# Mutating a minibinder against a Sporosarcina SpoOB domain

## The starting design

The starting design was a helical minibinder of 79 residues, directed at the SpoOB alpha-helical domain-containing protein from Sporosarcina.

Target sequence: MKEEQLTIAQALKFTRHDFLNDLQIILMNIDLGNTERAKKTILATTNKMKQHALLSSLSLPKTEIWLATFEWIHTSFDKLLTCHVKAPITNVSDDDLVSSLQKLIKQVENVLDPFSEYEAHFDILSVKEEWVIKLSVTGKLPKLEAKCSEDKNFTIEEQFKENLWTFTVRGR

Starting binder sequence: SREEIIRLAARYYREFLRFGDDFDLDEDDLIDFFSELWDIDDDEDLFRAYLSSPLGRSYGPDARRYYRNFSRYFNEVRQ

Predicted starting complex, target first:
């Protein structure tokens, strides 16, 4: 399965654009007298950076890079990342995990409307002996039937509700 | 006023999102663009209008990637 990659120059450029986007929102809200909205943006940006910093604690560099660059590659999604990482993930191949996540997203994108915008929430838990990566997709979603699948050292459980799809990737 | 908000928004958008890339719209172009889109409330209608606009066209194949930055900003300034 082909991995989508960015060059280092591209990643720096997109990081710069996202950072400047946050700054222009903050500045506009200050100029409009909306200091509470400006503060909210500062706090949200700070939290986003904190969550991304926690990805390195997984000790899965390919999965980390894929998660960090996700919304620049999969432009139909706005990403939200929530991490509770107390231990590295050590009982799965980085290559196998990132490949499975890439395949999952490709299958999801194939049934989504390219003119709609979706949210992808990655909720990551990694503690000693357990890890879970939960992907929640919201937006204008078609109907699908739930199923469960297994791969080498982890399982993927799917749940399809109206306007919410959940994919739970769990170590065995 | 709306006109004053639009002028300020266009200036900041140009100043902060002009990155030495292929971005060649001036402030007046952005004022016209923001004015034309200001009353579009439906997200899909906004996206389609953005894609066909001079701004969306200026981003070329990156238009969808930068729409996220535009729409966050535009919705904030429209409040």

Binding was never measured; every structure and outcome here is a computer prediction.

The binder's first and fifth helices lay along a helical stretch of the target running from K13 to R37. From the fifth, R64, R65 and R68 also reached the target's E71 to D78 segment, while the third helix met a target loop at F115. Each variant was compared with its parent, the best design up to that point. Mutations always refer to the binder.

## I5V and Y13M

With I5V and Y13M adopted, the binder was predicted to bind about as before. Both positions lay at the fringe of the first helix. Before and after mutation, residue 5 only grazed target M28 and L32, and residue 13 target Q24, so there was probably little to lose. The parent was kept.

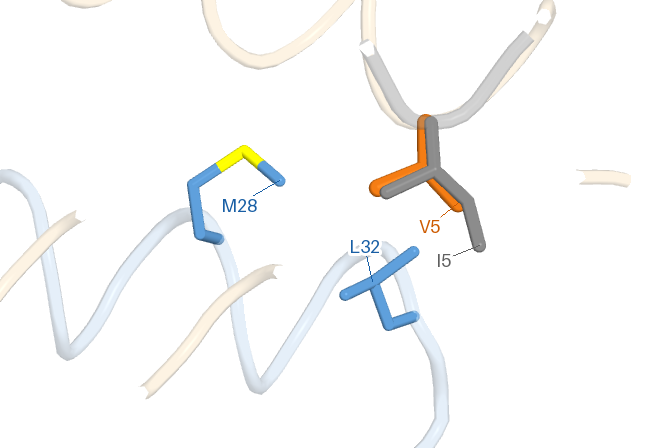
I5V beside target M28 and L32, with the old side chain gray, the new one orange and target residues blue. Here and below, any dashes link polar atoms that lie close in one sampled model; only those that persist from model to model count as bonds in the text.

## F19L and E44S

When F19L and E44S were applied, predicted binding went up. Leucine preserved the first helix's hydrophobic contact with target L20. In the third helix, E44 had formed a salt bridge with target K140 but sat near the like-charged D113. Serine removed that clash of charges and hydrogen-bonded to the backbone of target F115, while binder D42 took over the bridge to K140. This exchange may explain the gain, though neither mutation was tried alone. The variant became the parent.

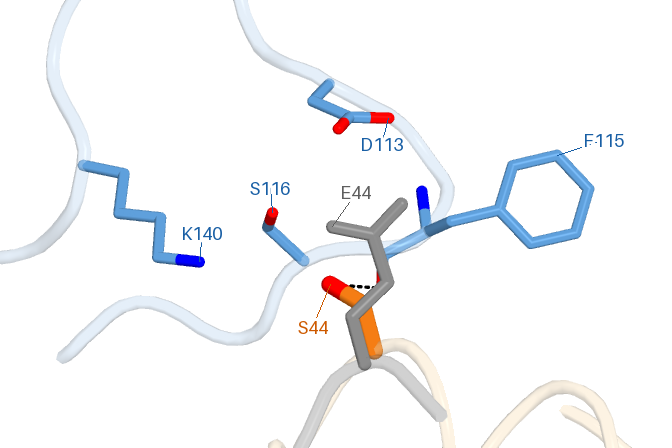
E44S with target D113, F115, S116 and K140.

## F16W and E76D

F16W and E76D, placed in the parent, shifted predicted binding unfavorably. Tryptophan kept the phenylalanine's contacts with target H17, L20, N21 and Q24, and added a hydrogen bond to the H17 backbone. In the fifth helix, the shorter D76 retained the salt bridge to target R37 but lost a backbone hydrogen bond there and its close fit against N29. Either extra bulk or shorter reach could have been responsible, and both mutations were discarded.

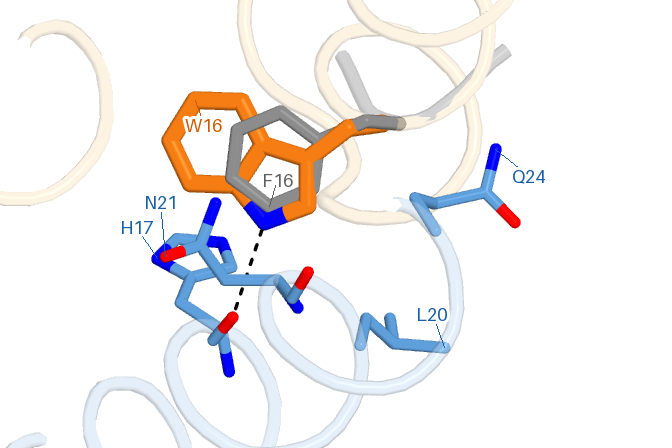
F16W among target H17, L20, N21 and Q24.

## F16Y and E76Q

F16Y with E76Q was expected to leave binding about as it was. Tyrosine touched the same target residues as phenylalanine. Neutral Q76 gave up the links to target R37 but still met I25 and hydrogen-bonded to N29, suggesting that the salt bridge was dispensable. The parent remained.

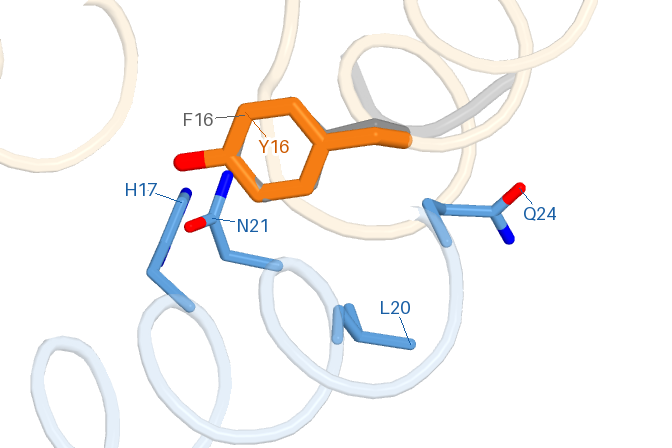
F16Y among target H17, L20, N21 and Q24.

## Y12Q and N69S

Once Y12Q and N69S were introduced, modelled binding was much the same. Y12, in the first helix, had lain across target L27, M28 and D31 and hydrogen-bonded to D31; glutamine touched only Q24 and M28. In the fifth helix, serine lost the asparagine's side-chain hydrogen bonds to target D18 and N21. These losses had little apparent cost, and the parent was retained.

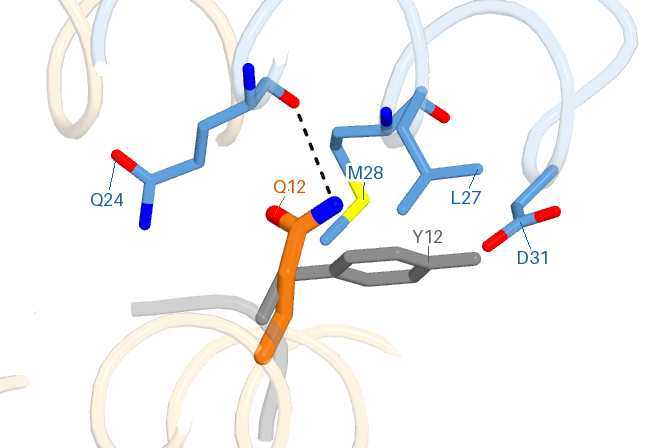
Y12Q with target Q24, L27, M28 and D31.

## G20A and N69Y

Applying G20A and N69Y raised predicted binding. Alanine, which favors helices more than glycine does, brought a methyl group against target H17. Y69 kept a hydrogen bond to target D18 while spreading across H17, D18 and N21, so its ring plausibly added buried surface without sacrificing the polar link. Binder Y66 and S71 also gained hydrogen bonds, to target K13 and E117 respectively. Both mutations were carried forward.

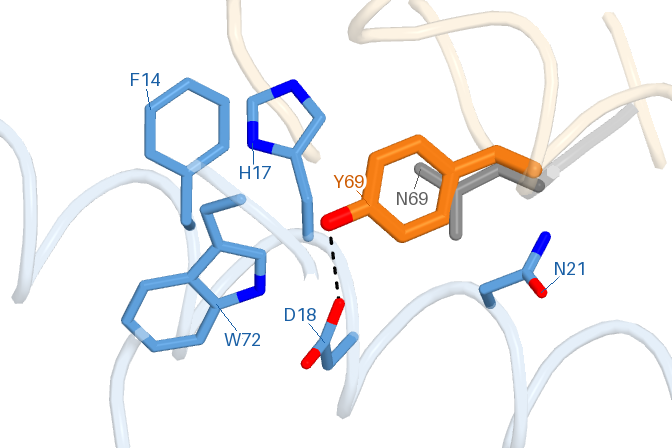
N69Y with target F14, H17, D18, N21 and W72.

## Y12I and R68W

In the new parent, Y12I and R68W moved predicted binding downward. Isoleucine kept contact with target L27 and M28 but lost D31. In the fifth helix, R68 had formed salt bridges with target D18 and E71, whereas tryptophan lay against F77, D78 and E117. A large ring may have been a poor substitute for positive charge among these acids. The pair was dropped.

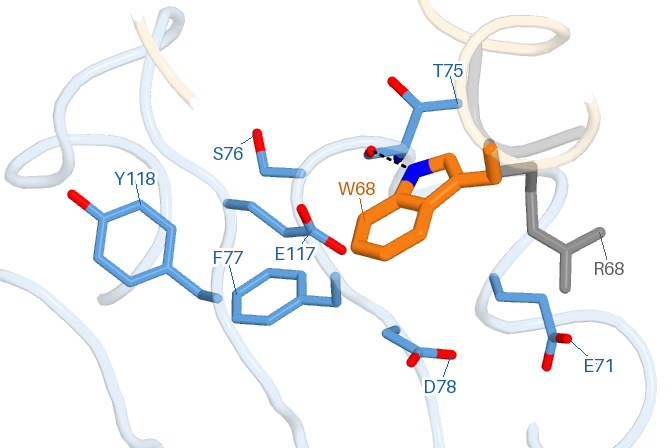
R68W near target E71, T75, F77, D78 and E117.

## D42E and Y69K

D42E with Y69K was expected to weaken binding greatly. In the parent, loop residue D42 paired with target K140, and Y69 covered target H17, D18 and N21. The variant could not be placed reliably on the target, so no new contacts were available to explain the decline. It was set aside.

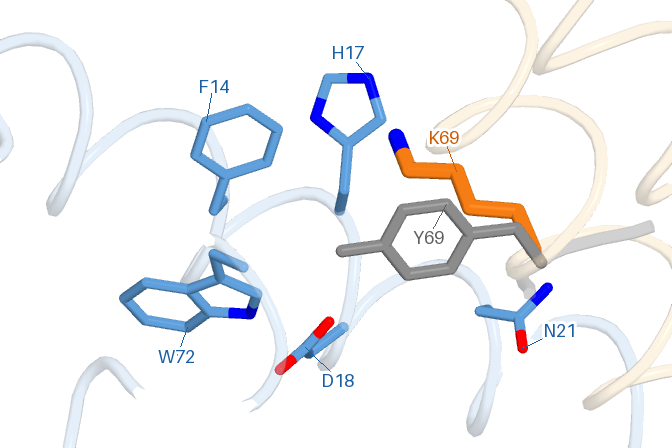
Y69K, laid onto the earlier design's pose, with target F14, H17, D18, N21 and W72.

## R64Q and Y69Q

With R64Q and Y69Q in place, the binder was predicted to bind far more loosely. R64 had reached from the fifth helix to target T75, S76 and the backbones of P114 and S116; glutamine held only the P114 bond. Q69 still touched target H17 and N21 but lost D18. Loosening both sites at once probably accounted for the size of the drop. The parent stood.

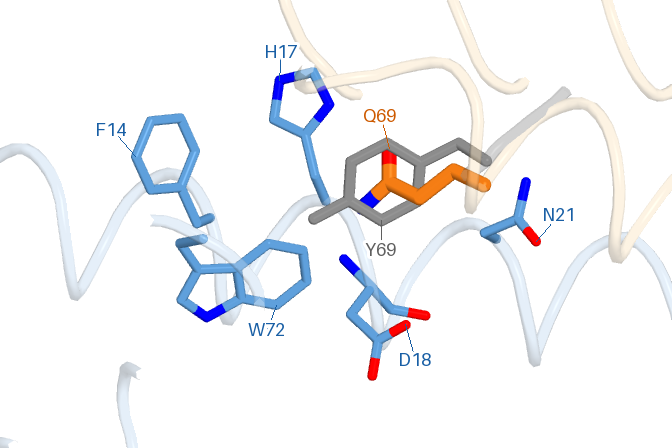
Y69Q with target F14, H17, D18, N21 and W72.

## Y69K and R72A

When Y69K was combined with R72A, computed binding fell. Lysine lost the contact with target H17 and the hydrogen bond to D18, and brought its charge close to target K48. R72 had only brushed target N21 and I25 in this parent, which made position 69 the likelier cause. Neither mutation was kept.

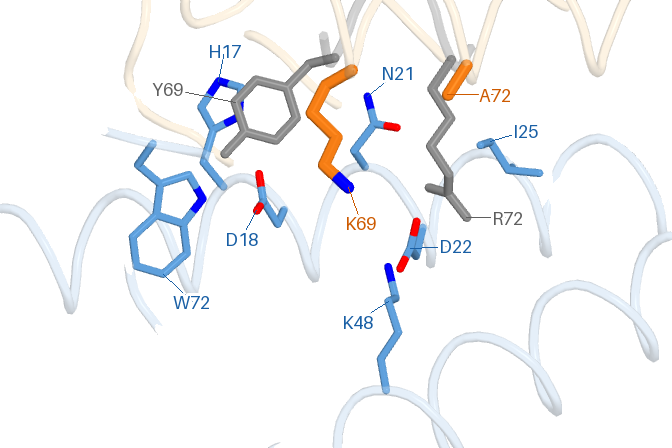
Y69K and R72A with target H17, D18, N21, D22, I25 and K48.

## L25F and S71R

L25F and S71R, added to the parent, shifted predicted binding favorably. Binder residue 25, in a loop, made no lasting target contact in either form. In the fifth helix, arginine replaced the serine's hydrogen bond to target E117 with salt bridges to D78 and E117. A long, positive side chain suited this acidic patch and probably supplied the gain, although an indirect effect of L25F remained possible. This variant became the parent.

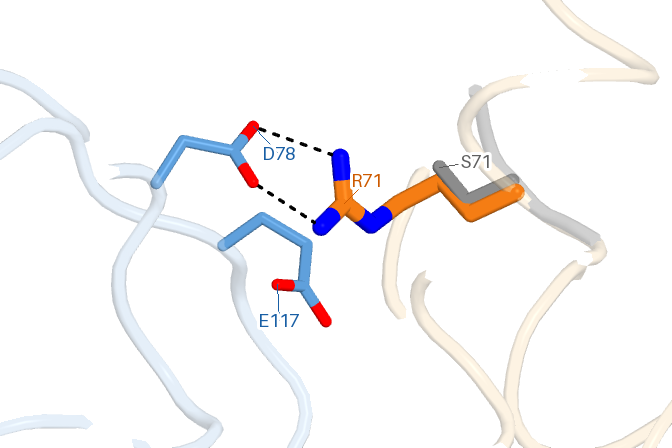
S71R with target D78 and E117.

## E15R and Y73F

E15R with Y73F was expected to leave binding essentially unchanged. In the first helix, arginine hydrogen-bonded to target Q24, which the glutamate had simply rested against. In the fifth, F73 met target Q24, I25 and M28 just as tyrosine had, implying that the hydroxyl contributed little. The parent was unchanged.

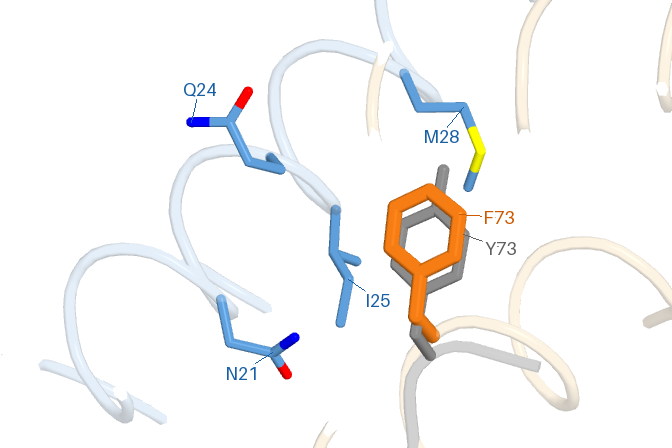
Y73F with target N21, Q24, I25 and M28.

## Y12D and Y69R

Once Y12D and Y69R were made, the binder was predicted to hold the target more loosely. Aspartate lost the tyrosine's contacts and set a negative charge beside target D31. R69 hydrogen-bonded to target H17 but, despite its charge, did not engage D18. Both changes could have contributed, and both were rejected.

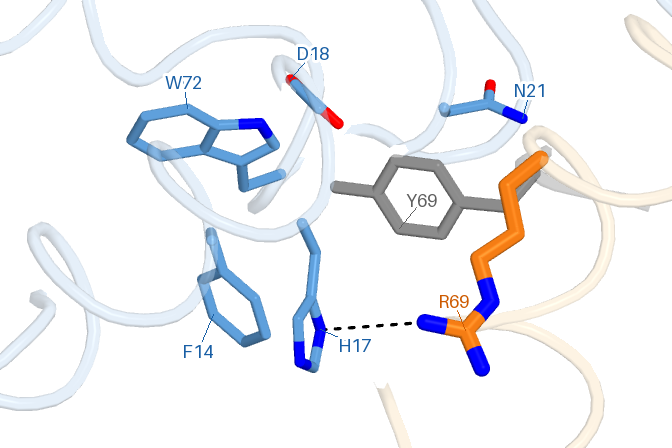
Y69R with target F14, H17, D18, N21 and W72.

## L19K and Y69F

With L19K and Y69F applied, modelled binding went down. Lysine largely withdrew from target L20, a natural partner for leucine. F69 lay against target F14, H17 and D18 but had no hydroxyl to bond with D18. A ring alone may have been insufficient, though the loss at position 19 could equally explain the result. The parent was kept.

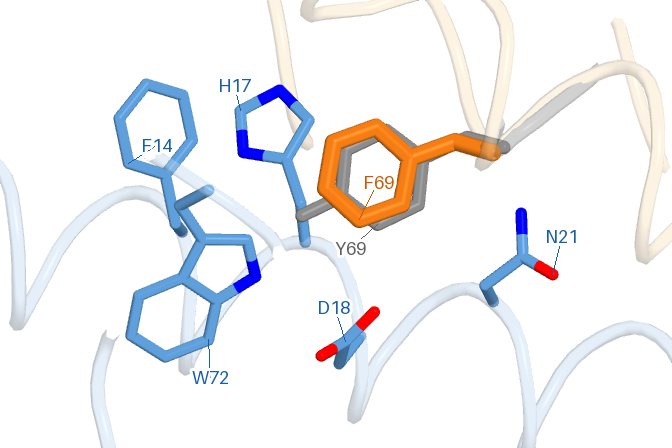
Y69F with target F14, H17, D18, N21 and W72.

## R71K and Y73F

R71K and Y73F, placed in the parent, left predicted binding about where it was. Lysine kept the salt bridge to target E117 but not to D78, and F73 again reproduced the tyrosine's contacts. A positive charge reaching E117 appeared to be enough. The parent remained.

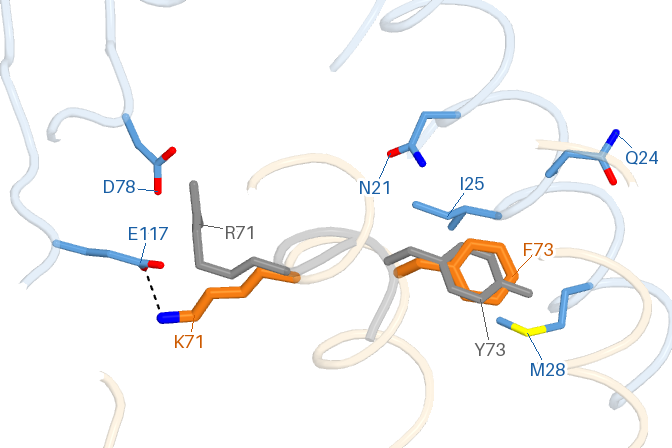
Y73F and R71K with target N21, Q24, I25, M28, D78 and E117.

## Y12R and D43P

Y12R with D43P was expected to make little difference to binding. The arginine lay along target Q24, L27 and M28 and formed a salt bridge with D31, imitating the tyrosine's nonpolar body and polar tip. At the start of the third helix, proline settled against target E117, which the aspartate had scarcely reached. Neither mutation was carried forward.

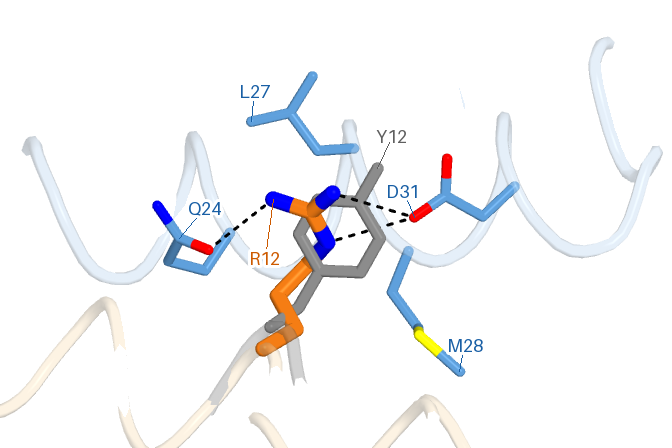
Y12R with target Q24, L27, M28 and D31.

## A20Q and Y73F

With A20Q and Y73F adopted, the binder was predicted to bind more weakly. F73 kept its usual contacts and had been tolerated in earlier pairs, which pointed to A20Q. Glutamine still touched target H17, but neighboring binder D21 lost its contact and hydrogen bond with that histidine, perhaps through crowding. The variant was discarded.

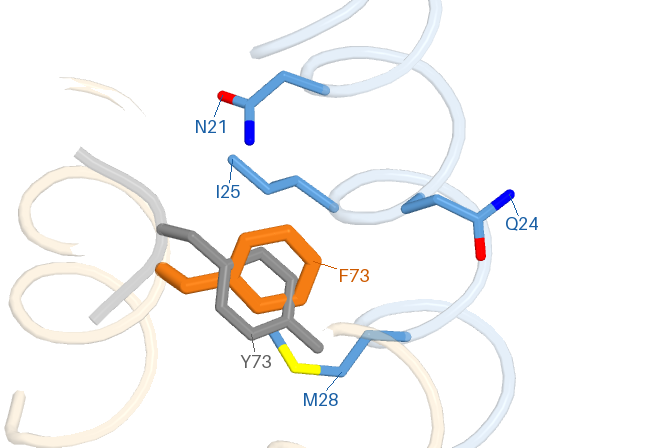
Y73F with target N21, Q24, I25 and M28.

## Y12L and D21L

When Y12L and D21L were applied, predicted binding declined. L12 kept target L27 and M28 but lost D31, while L21 touched target H17 without the aspartate's hydrogen bond. Binder E15, F16 and L19 also lost contacts, suggesting that the first helix sat less well after these polar groups were removed. The parent was retained.

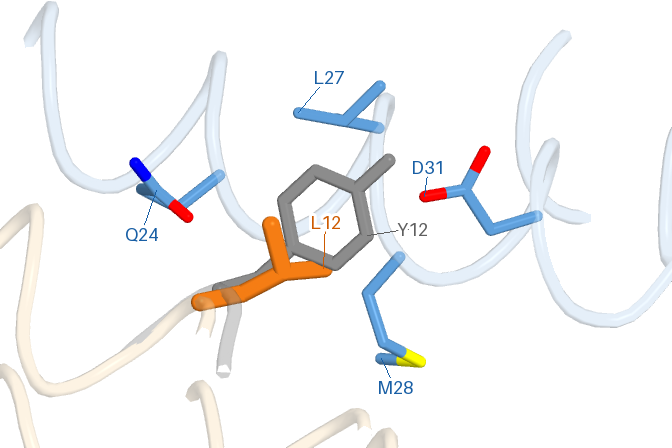
Y12L with target Q24, L27, M28 and D31.

## The final design

The best design carried F19L, E44S, G20A, N69Y, L25F and S71R. It was predicted to bind far better than the starting design, with a confidently modelled interface.

Final binder sequence: SREEIIRLAARYYREFLRLADDFDFDEDDLIDFFSELWDIDDDSDLFRAYLSSPLGRSYGPDARRYYRYFRRYFNEVRQ

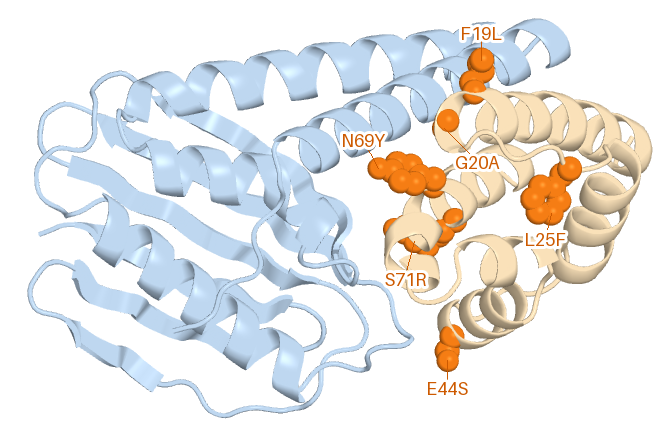
The final complex, with the target pale blue, the binder pale orange and side chains that differ from the start shown as orange spheres.

## What the target wants from a binder

Because mutations came in pairs, preferences at single positions are inferences. Along the target's helical face, the predictions favored nonpolar surface edged with hydrogen bonds. Binder position 69 did best as tyrosine, covering target H17 and bonding to D18; variants that replaced it with lysine, glutamine, arginine or phenylalanine all fared worse. The first helix was best served by phenylalanine or tyrosine at 16, leucine at 19, a small alanine at 20 and aspartate at 21. Position 73 accepted tyrosine or phenylalanine, and 76 glutamate or glutamine. At binder position 12, beside target D31, tyrosine, arginine and glutamine were compatible, whereas variants with aspartate, leucine or isoleucine lost ground.

Toward the target's acidic residues and nearby loops, the predictions favored arginine at binder positions 64 and 68, arginine or lysine at 71, and a small, neutral serine at 44, with D42 pairing with target K140. They argued against crowding target H17, stripping the polar groups that meet it and D18, and placing like charges beside target D31, K48 or D113.